# Tuning a nanobody against adenosylmethionine decarboxylase

The target, adenosylmethionine decarboxylase from Betaproteobacteria: MDDTGYHYIIDMKVRSAAVLNSPLLLQRIFDEALLSFTVLKSDYFQFSGGGEGVTGFFLLSESHCSYHTYPENNYIAIDVFTCGKDPGNIAAILAKSLDAVTYNSRYILRGSKQAGLVMQQNKFAALTS

The starting nanobody: EVQLVESGGGLVQPGGSLRLSCAASGRTESIFIVGWFRQAPGKGRELVASISWETGRTYYPDSVEGRFTISRDNAKRMVYLQMNSLRAEDTAVYYCAAKLFDYPANEYAYWGQGTQVTVSS

Modelled complex:
């Protein structure tokens, strides 16, 4: 069975910080963008003090989607991980709904074949903490 | 509360067409997404079309792409499923379901009773 997945990593700058601290609006925007997926569960957390942002997630039948907002920087970080089919234009859909000024979208492949690869690690101070 | 009522099911020959209707009533202002699902005997429910209530954006899985079309009429509180080029494997009970904007579970909260579609030669 092919367990290959597409993990999209999206960085987005938006015109207005207001949406980035509006958790119900964020959940609506993402739920609509995820129209082609079956959402099993979702939730969010708005950080205390106001203006610190929102972290939200959607558990999907075959994957997940999450976001973390930084209203002070007009910025949102978005993860979309799907197994099987490419999620298409999800970055463009979200960019339109969030009124993005600029965004970057890239993906990496995930799957059992990736876990079999040998990787060199940098020698660093993993021992110090 | 929201109530959903499907109609338009029936018996049709392979290659034929049917149009299903879903009438929404009650507090429909909270409806966010409407989906059509089908369930064949002994199988789980399968999404076959969905539409955003506000934007009209649609989705179809590969199994029905090009043959099924979902549409909406928000003024009449109706959602339609046009099914063309029907095949025996499309035989199922078809359900209309709605997601609500303000429900935290993000699941289809309301379901119709279903309408039978049978494709048989």
């Amino acid at each position: 069975m092919d367990d290959t997945g597409y993990h999209y990593i999206i960085d987005m700058k938006v015109r207005s910080a207001a949406v980035l601290n509006s958790p119900l609006l964020l959940q609506r925007i993402f739920d609509e963008a995820l129209l082609s997926f079956t959402v099993l569960k979702s939730d969010y957390f708005q950080f205390s003090g106001g203006g610190e942002g929102v972290t939200g997630f959607f558990l999907l039948s075959e994957s997940h989607c999450s976001y973390h907002t930084y209203p002070e920087n007009n910025y949102i970080a978005i993860d979309v991980f799907t197994c099987g089919k490419d999620p298409g234009n999800i970055a463009a859909i979200l960019a339109k709904s969030l009124d993005a000024v600029t965004y970057n979208s890239r993906y990496i492949l995930r799957g059992s074949k990736q876990a079999g690869l040998v990787m060199q690690q940098n020698k660093f101070a993993a021992l110090t903490s | 509360e929201v109530q959903l009522v499907e109609s338009g099911g029936g018996l049709v020959q392979p290659g034929g067409s049917l149009r299903l209707s879903c009438a929404a009533s009650g507090r429909t202002e909270s409806i966010f997404i409407v989906g059509w699902f089908r369930q064949a005997p002994g199988k789980g429910r399968e999404l076959v079309a969905s539409i955003s209530w506000e934007t009209g954006r649609t989705y179809y899985p590969d199994s029905v792409e090009g043959r099924f079309t979902i549409s909406r009429d928000n003024a009449k509180r109706m959602v339609y499923l046009q099914m063309n080029s029907l095949r025996a494997e499309d035989t199922a009970v078809y359900y209309c379901a709605a997601k609500l904007f303000d429900y935290p579970a993000n699941e289809y909260a309301y379901w119709g009773q279903g309408t039978q579609v049978t494709v048989s030669s």

The site centers on the target's helical stretch from Leu24 to Ala33, with loop residues Leu35 and Ser36, strand residues Ser42 and Phe58, and helical Ile93 nearby. Numbering is sequential along each chain, without an antibody scheme.

Every structure and binding verdict here is computed, not measured. Each candidate makes replacements in the nanobody and is compared with the parent sequence, the best design so far.

## F32P

The binder's Phe32, in CDR1, rests against target Asp31. What does proline do here?

Prediction: The candidate is predicted to bind more weakly, with no reliable pose. Proline removes the aromatic surface and may distort the loop.

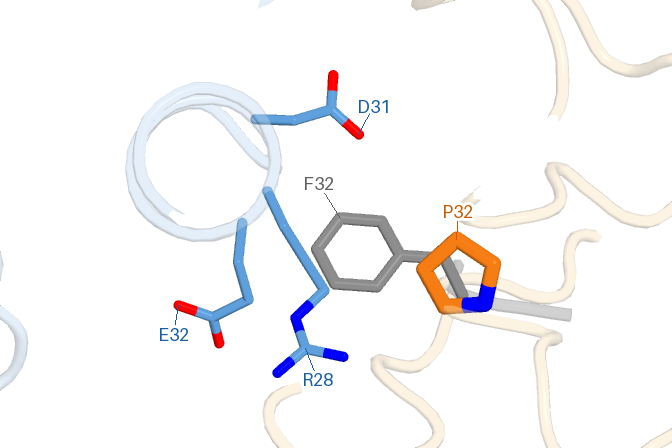
F32P near target Arg28, Asp31 and Glu32, with the old side chain gray, the new one orange and target residues blue. These views use one predicted model apiece and draw its polar contacts as dashes; the text counts only contacts that most of the models share.

## T55Q

In CDR2, Thr55 hydrogen-bonds to target Glu32. How does glutamine compare?

Prediction: This one is predicted to bind much more weakly, and its placement is uncertain. Glutamine may be too long to keep threonine's close bond.

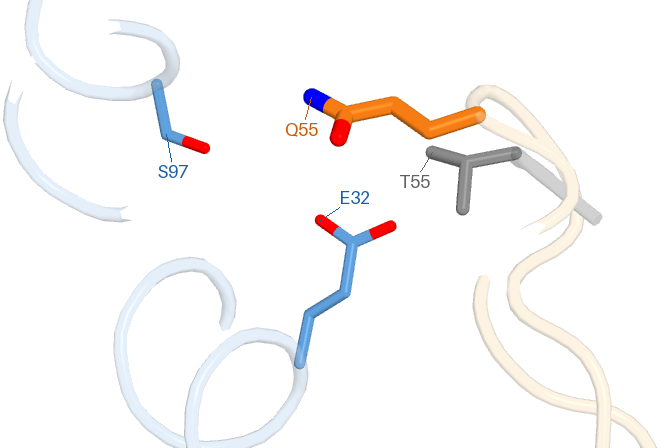
T55Q beside target Glu32 and Ser97.

## R57I/Y59H

CDR2's Arg57 forms a salt bridge with target Glu32, hydrogen-bonds to its backbone and touches Leu35 and Ile93. The binder's Tyr59 lies against target Leu35 and Ser36. What if both change?

Prediction: Binding is predicted to be far weaker, with no dependable pose. Lost charge and reduced packing could both contribute.

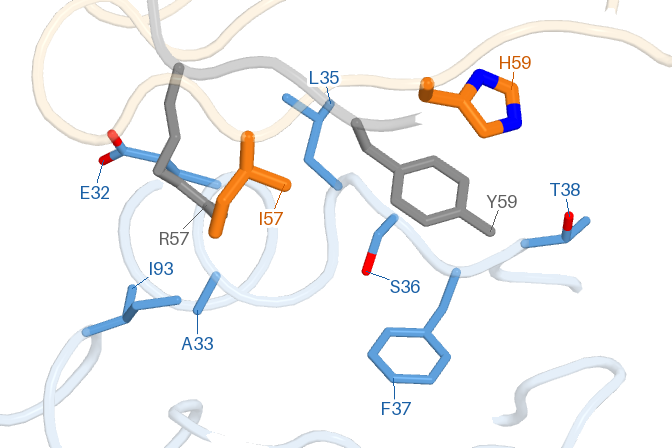
R57I/Y59H with target Glu32, Leu35, Ser36 and Ile93.

## I33R

Ile33 of CDR1 contacts target Leu35, near acidic Asp31 and Glu32. How does arginine fare?

Prediction: It is predicted to bind far more weakly, and no clear pose emerges. A long, charged side chain probably suits this hydrophobic contact poorly.

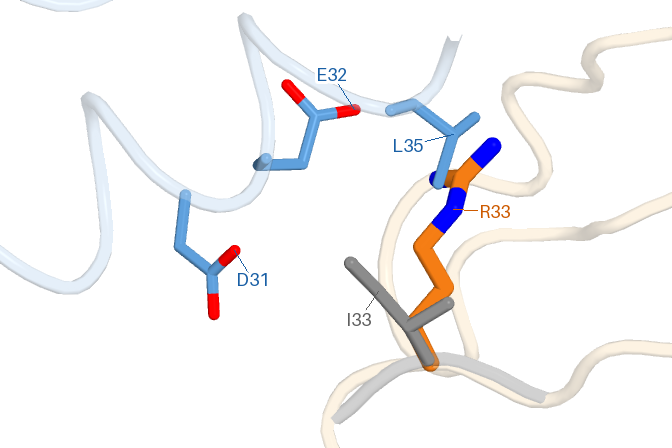
I33R, overlaid on the parent's pose, with target Asp31, Glu32 and Leu35.

## T55K

What happens when lysine takes over from Thr55, the binder's hydrogen-bond partner for target Glu32?

Prediction: The candidate is predicted to bind much more weakly and cannot be placed reliably. As with glutamine, length may be the problem, despite the complementary charge.

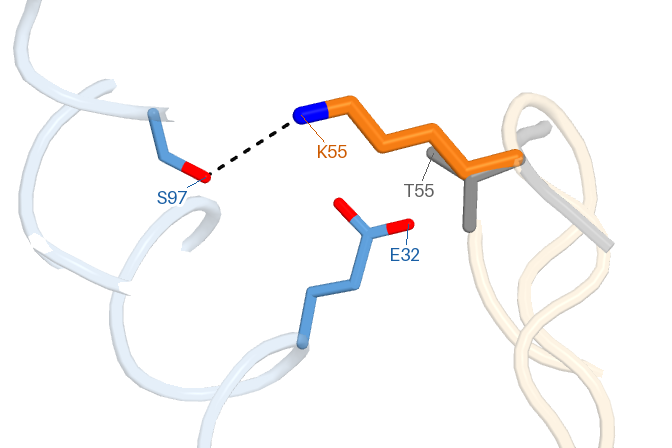
T55K beside target Glu32 and Ser97.

## R57L

The binder's Arg57 combines polar bonds to target Glu32 with packing against Leu35 and Ile93. What follows from leucine?

Prediction: Far weaker binding is expected, with the pose unresolved. Leucine offers hydrophobic surface but cannot supply the polar bonds.

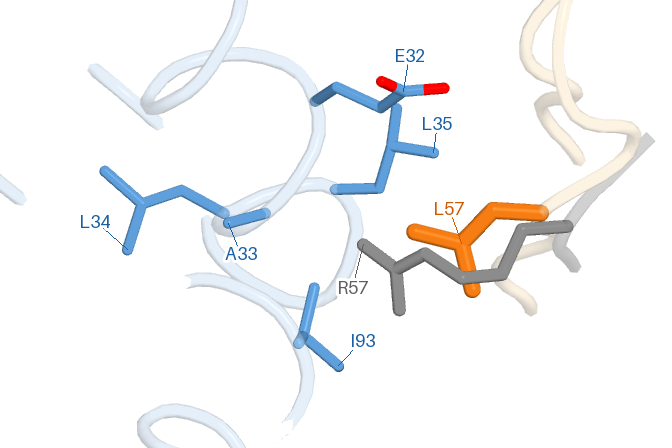
R57L among target Glu32, Leu35 and Ile93.

## R57L/P104Q

Here the binder's Arg57, partner of target Glu32, changes along with CDR3's Pro104, which only grazes target Ser42. How does the pair perform?

Prediction: It is predicted to bind far more weakly, again without a trustworthy pose. R57L alone does the same, so the effect of P104Q is unknown.

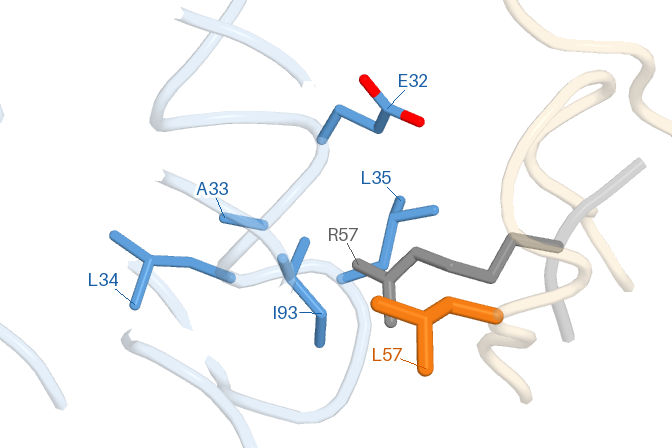
The R57L replacement with target Glu32, Leu35 and Ile93.

## E54D

Glu54 in CDR2 makes a salt bridge with target Arg28. What does a shorter acid do?

Prediction: This candidate is predicted to bind more weakly, its pose uncertain. Aspartate keeps the charge but may lack the reach.

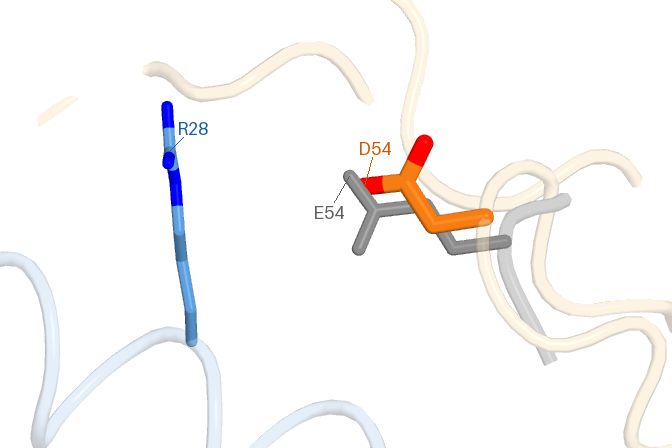
E54D facing target Arg28.

## R57F

How does phenylalanine compare with the binder's Arg57 in contacting target Glu32, Leu35 and Ile93?

Prediction: The modelled binding is much weaker, and no firm pose results. Aromatic bulk apparently cannot replace the bonds to target Glu32.

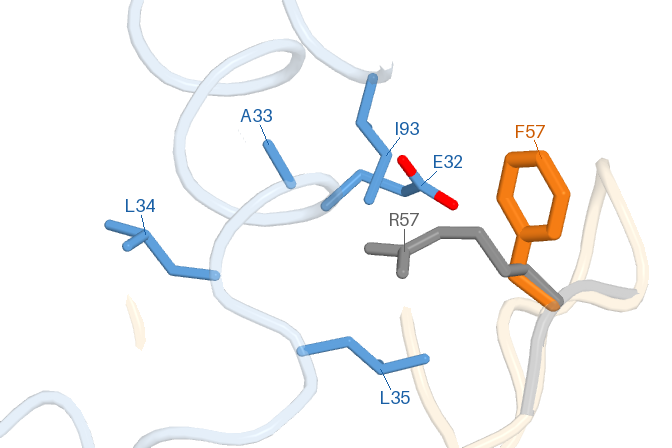
R57F, superposed on the parent's pose, with target Glu32, Leu35 and Ile93.

## R57Y

Tyrosine can donate a hydrogen bond, as the binder's Arg57 does to target Glu32. What is its effect?

Prediction: The design is predicted to bind far more weakly, with no settled pose. A neutral hydroxyl seems a poor substitute for arginine's charged, multiply bonding tip.

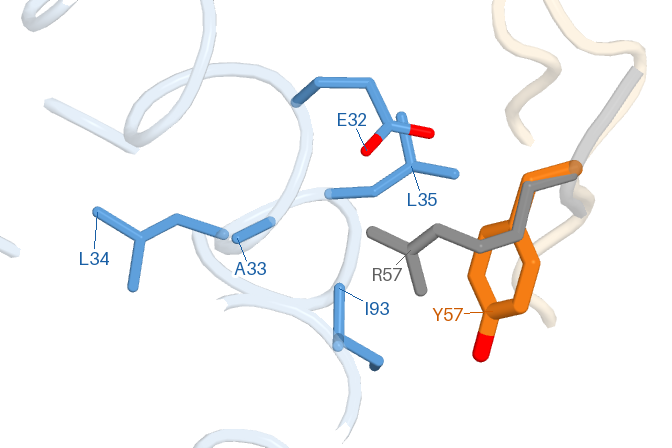
R57Y, superposed on the parent's pose, with target Glu32, Leu35 and Ile93.

## N106G

CDR3's Asn106 touches and hydrogen-bonds to target Ser42. What happens without its side chain?

Prediction: The candidate is predicted to bind more tightly and becomes the parent sequence. The Gly106 backbone bonds to target Asp31, while the binder's Ala105 now nestles against target Gln27 and Asp31 and bonds to Ser42 through its backbone. Glycine probably lets the loop settle closer.

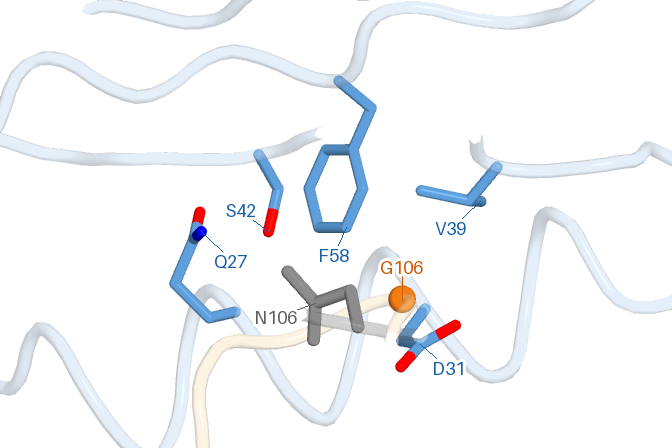
N106G with target Gln27, Asp31, Ser42 and Phe58.

## A105N

In this parent, CDR3's Ala105 contacts target Gln27, Asp31 and Phe58, and its backbone bonds to Ser42. How does asparagine fare?

Prediction: It is predicted to bind more weakly. Asn105 makes backbone bonds with target Ser42 but loses alanine's packing, and the binder's Gly106 releases target Asp31. The spot seems to suit a small, nonpolar side chain.

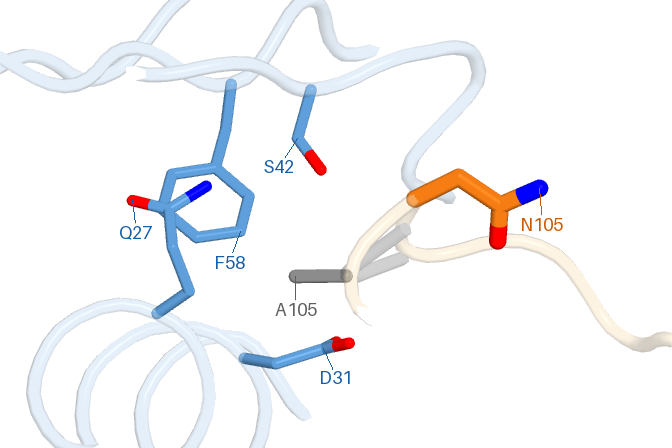
A105N with target Gln27, Asp31, Ser42 and Phe58.

## I33F/F101L

The binder's Ile33 meets target Leu35, and Phe101 in CDR3 lies against target Arg28. What comes of replacing both with other hydrophobic residues?

Prediction: Much weaker binding is predicted, without a reliable pose. Crowding at binder position 33 or lost aromatic contact at 101 could be responsible.

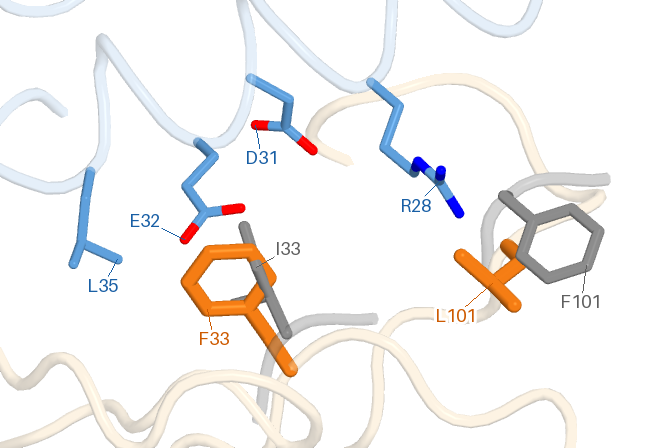
I33F/F101L with target Arg28, Asp31, Glu32 and Leu35.

## Y59L

CDR2's Tyr59 covers target Leu35 and Ser36. What does leucine do in its place?

Prediction: This candidate is predicted to bind far more weakly and lacks a clear pose. Leucine, like histidine earlier, may be too small to cover this loop.

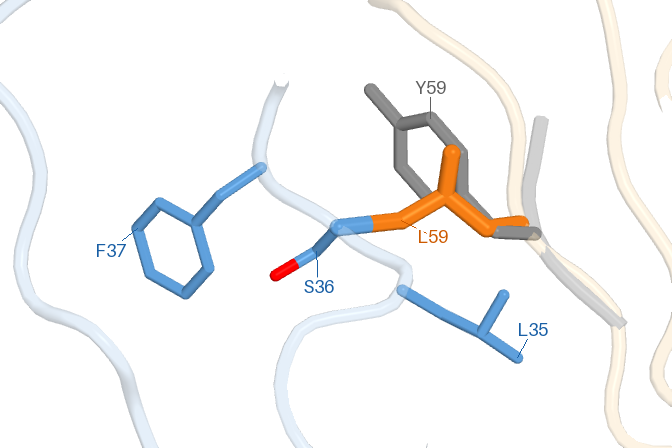
Y59L beside target Leu35, Ser36 and Phe37.

## F32Y

CDR1's Phe32 now rests on target Arg28 and Asp31. What does an added hydroxyl change?

Prediction: The design is predicted to bind more tightly, so F32Y joins N106G in the parent sequence. Tyr32 keeps both contacts and adds a hydrogen bond to target Asp31, the likely source of the gain. Elsewhere, the binder's Phe101 reaches target Leu24, while its Ser50 leaves target Leu35.

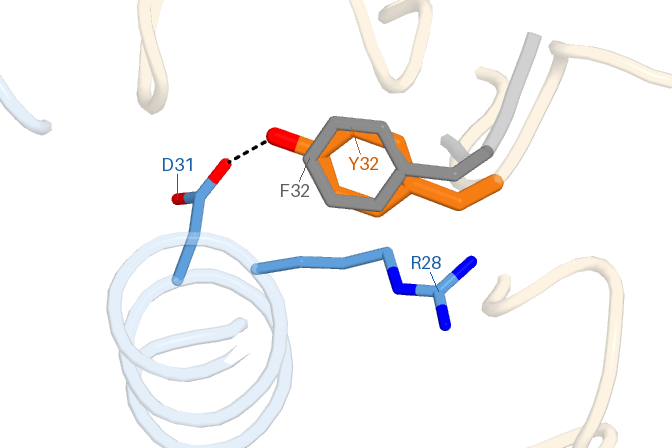
F32Y with target Arg28 and Asp31.

## E54W/L100V

The binder's Glu54 pairs with target Arg28, whereas Leu100 in CDR3 has no consistent target contact. What happens when both are replaced?

Prediction: Tighter binding is predicted, and both replacements enter the parent sequence. Trp54 lies against target Arg28 and Ile29, and Val100 just brushes Arg28. The backbones of the binder's Phe101 and Tyr103 now bond to that arginine, and Phe101 also touches target Leu25. Broader packing and new bonds may outweigh the lost salt bridge, though neither replacement is tested alone.

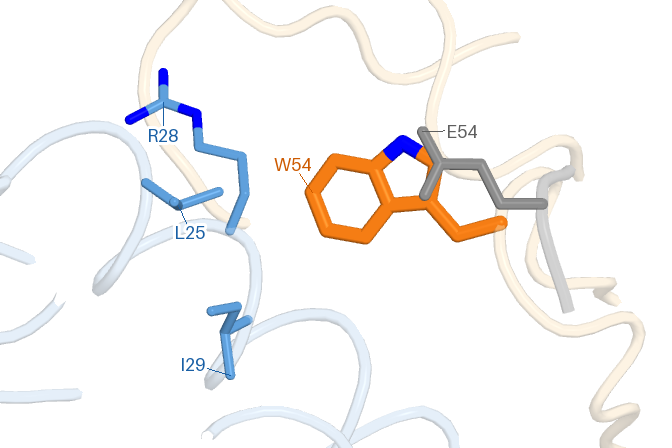
E54W with target Leu25, Arg28 and Ile29.

## T55Q/A105N

The binder's Thr55 bonds to target Glu32, and its Ala105 contacts target Gln27, Phe58 and Ser42. How do these replacements fare in the updated parent?

Prediction: The pair is predicted to bind far more weakly. Gln55 bonds to target Ser97 instead, and Asn105 keeps only its backbone bond to target Ser42. The binder's Ser52 also loses target Glu32, and its Trp54 loses target Arg28, suggesting that CDR2 is displaced. Each replacement was unfavorable alone, so both probably contribute.

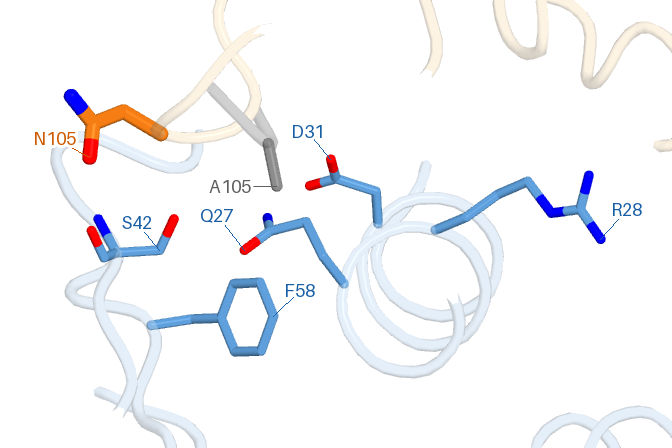
The A105N replacement with target Gln27, Asp31, Ser42 and Phe58.

## W53R/A105N

CDR2's Trp53 makes no lasting target contact, while CDR3's Ala105 touches target Gln27, Phe58 and Ser42. What does this combination do?

Prediction: It is predicted to bind much more weakly. Arg53 makes no lasting contact either, and Asn105 again forfeits alanine's packing. The binder's Arg57 loses target Ile93, and its Phe101 loses the backbone bond to target Arg28. The contacts do not reveal what part W53R plays.

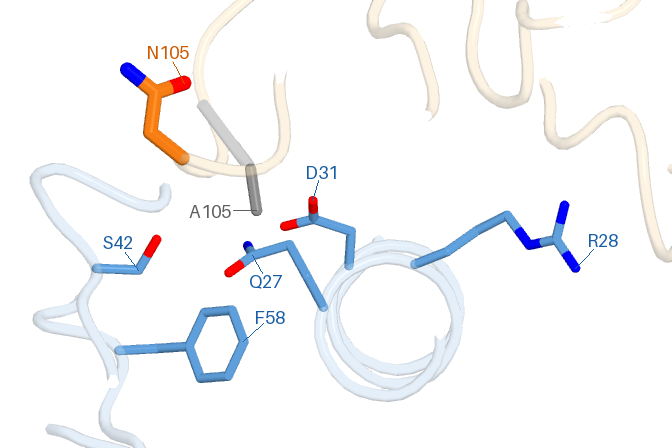
The A105N replacement near target Gln27, Arg28, Ser42 and Phe58.

## What this target wants from a binder

The best design carries F32Y/E54W/L100V/N106G. It has a confidently modelled interface and is predicted to bind far more tightly than the starting nanobody.

Its sequence: EVQLVESGGGLVQPGGSLRLSCAASGRTESIYIVGWFRQAPGKGRELVASISWWTGRTYYPDSVEGRFTISRDNAKRMVYLQMNSLRAEDTAVYYCAAKVFDYPAGEYAYWGQGTQVTVSS

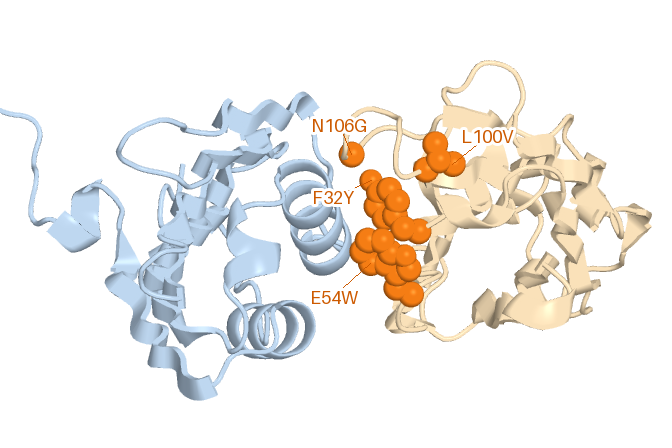
The final complex, with the target pale blue, the binder pale orange and the changed side chains as orange spheres.

The predictions favor precise polar partners for the target's two acids. Target Glu32 is held by the binder's Arg57 and the short hydroxyl side chains of Ser52 and Thr55. Target Asp31 takes a salt bridge from the binder's Lys99 and hydrogen bonds from Tyr32 and the Gly106 backbone.

Around these, the models favor close packing: binder Trp54 and Phe101 against target Arg28 and its hydrophobic neighbors, and binder Ile33 and Tyr59 against target Leu35. Small residues at binder positions 105 and 106 appear to let CDR3 approach target Gln27, Asp31 and Ser42.

In the binder, the predictions argue against hydrophobic or aromatic substitutes for Arg57, long side chains at 55, proline at 32, arginine at 33, aspartate at 54, leucine at 59 and asparagine at 105.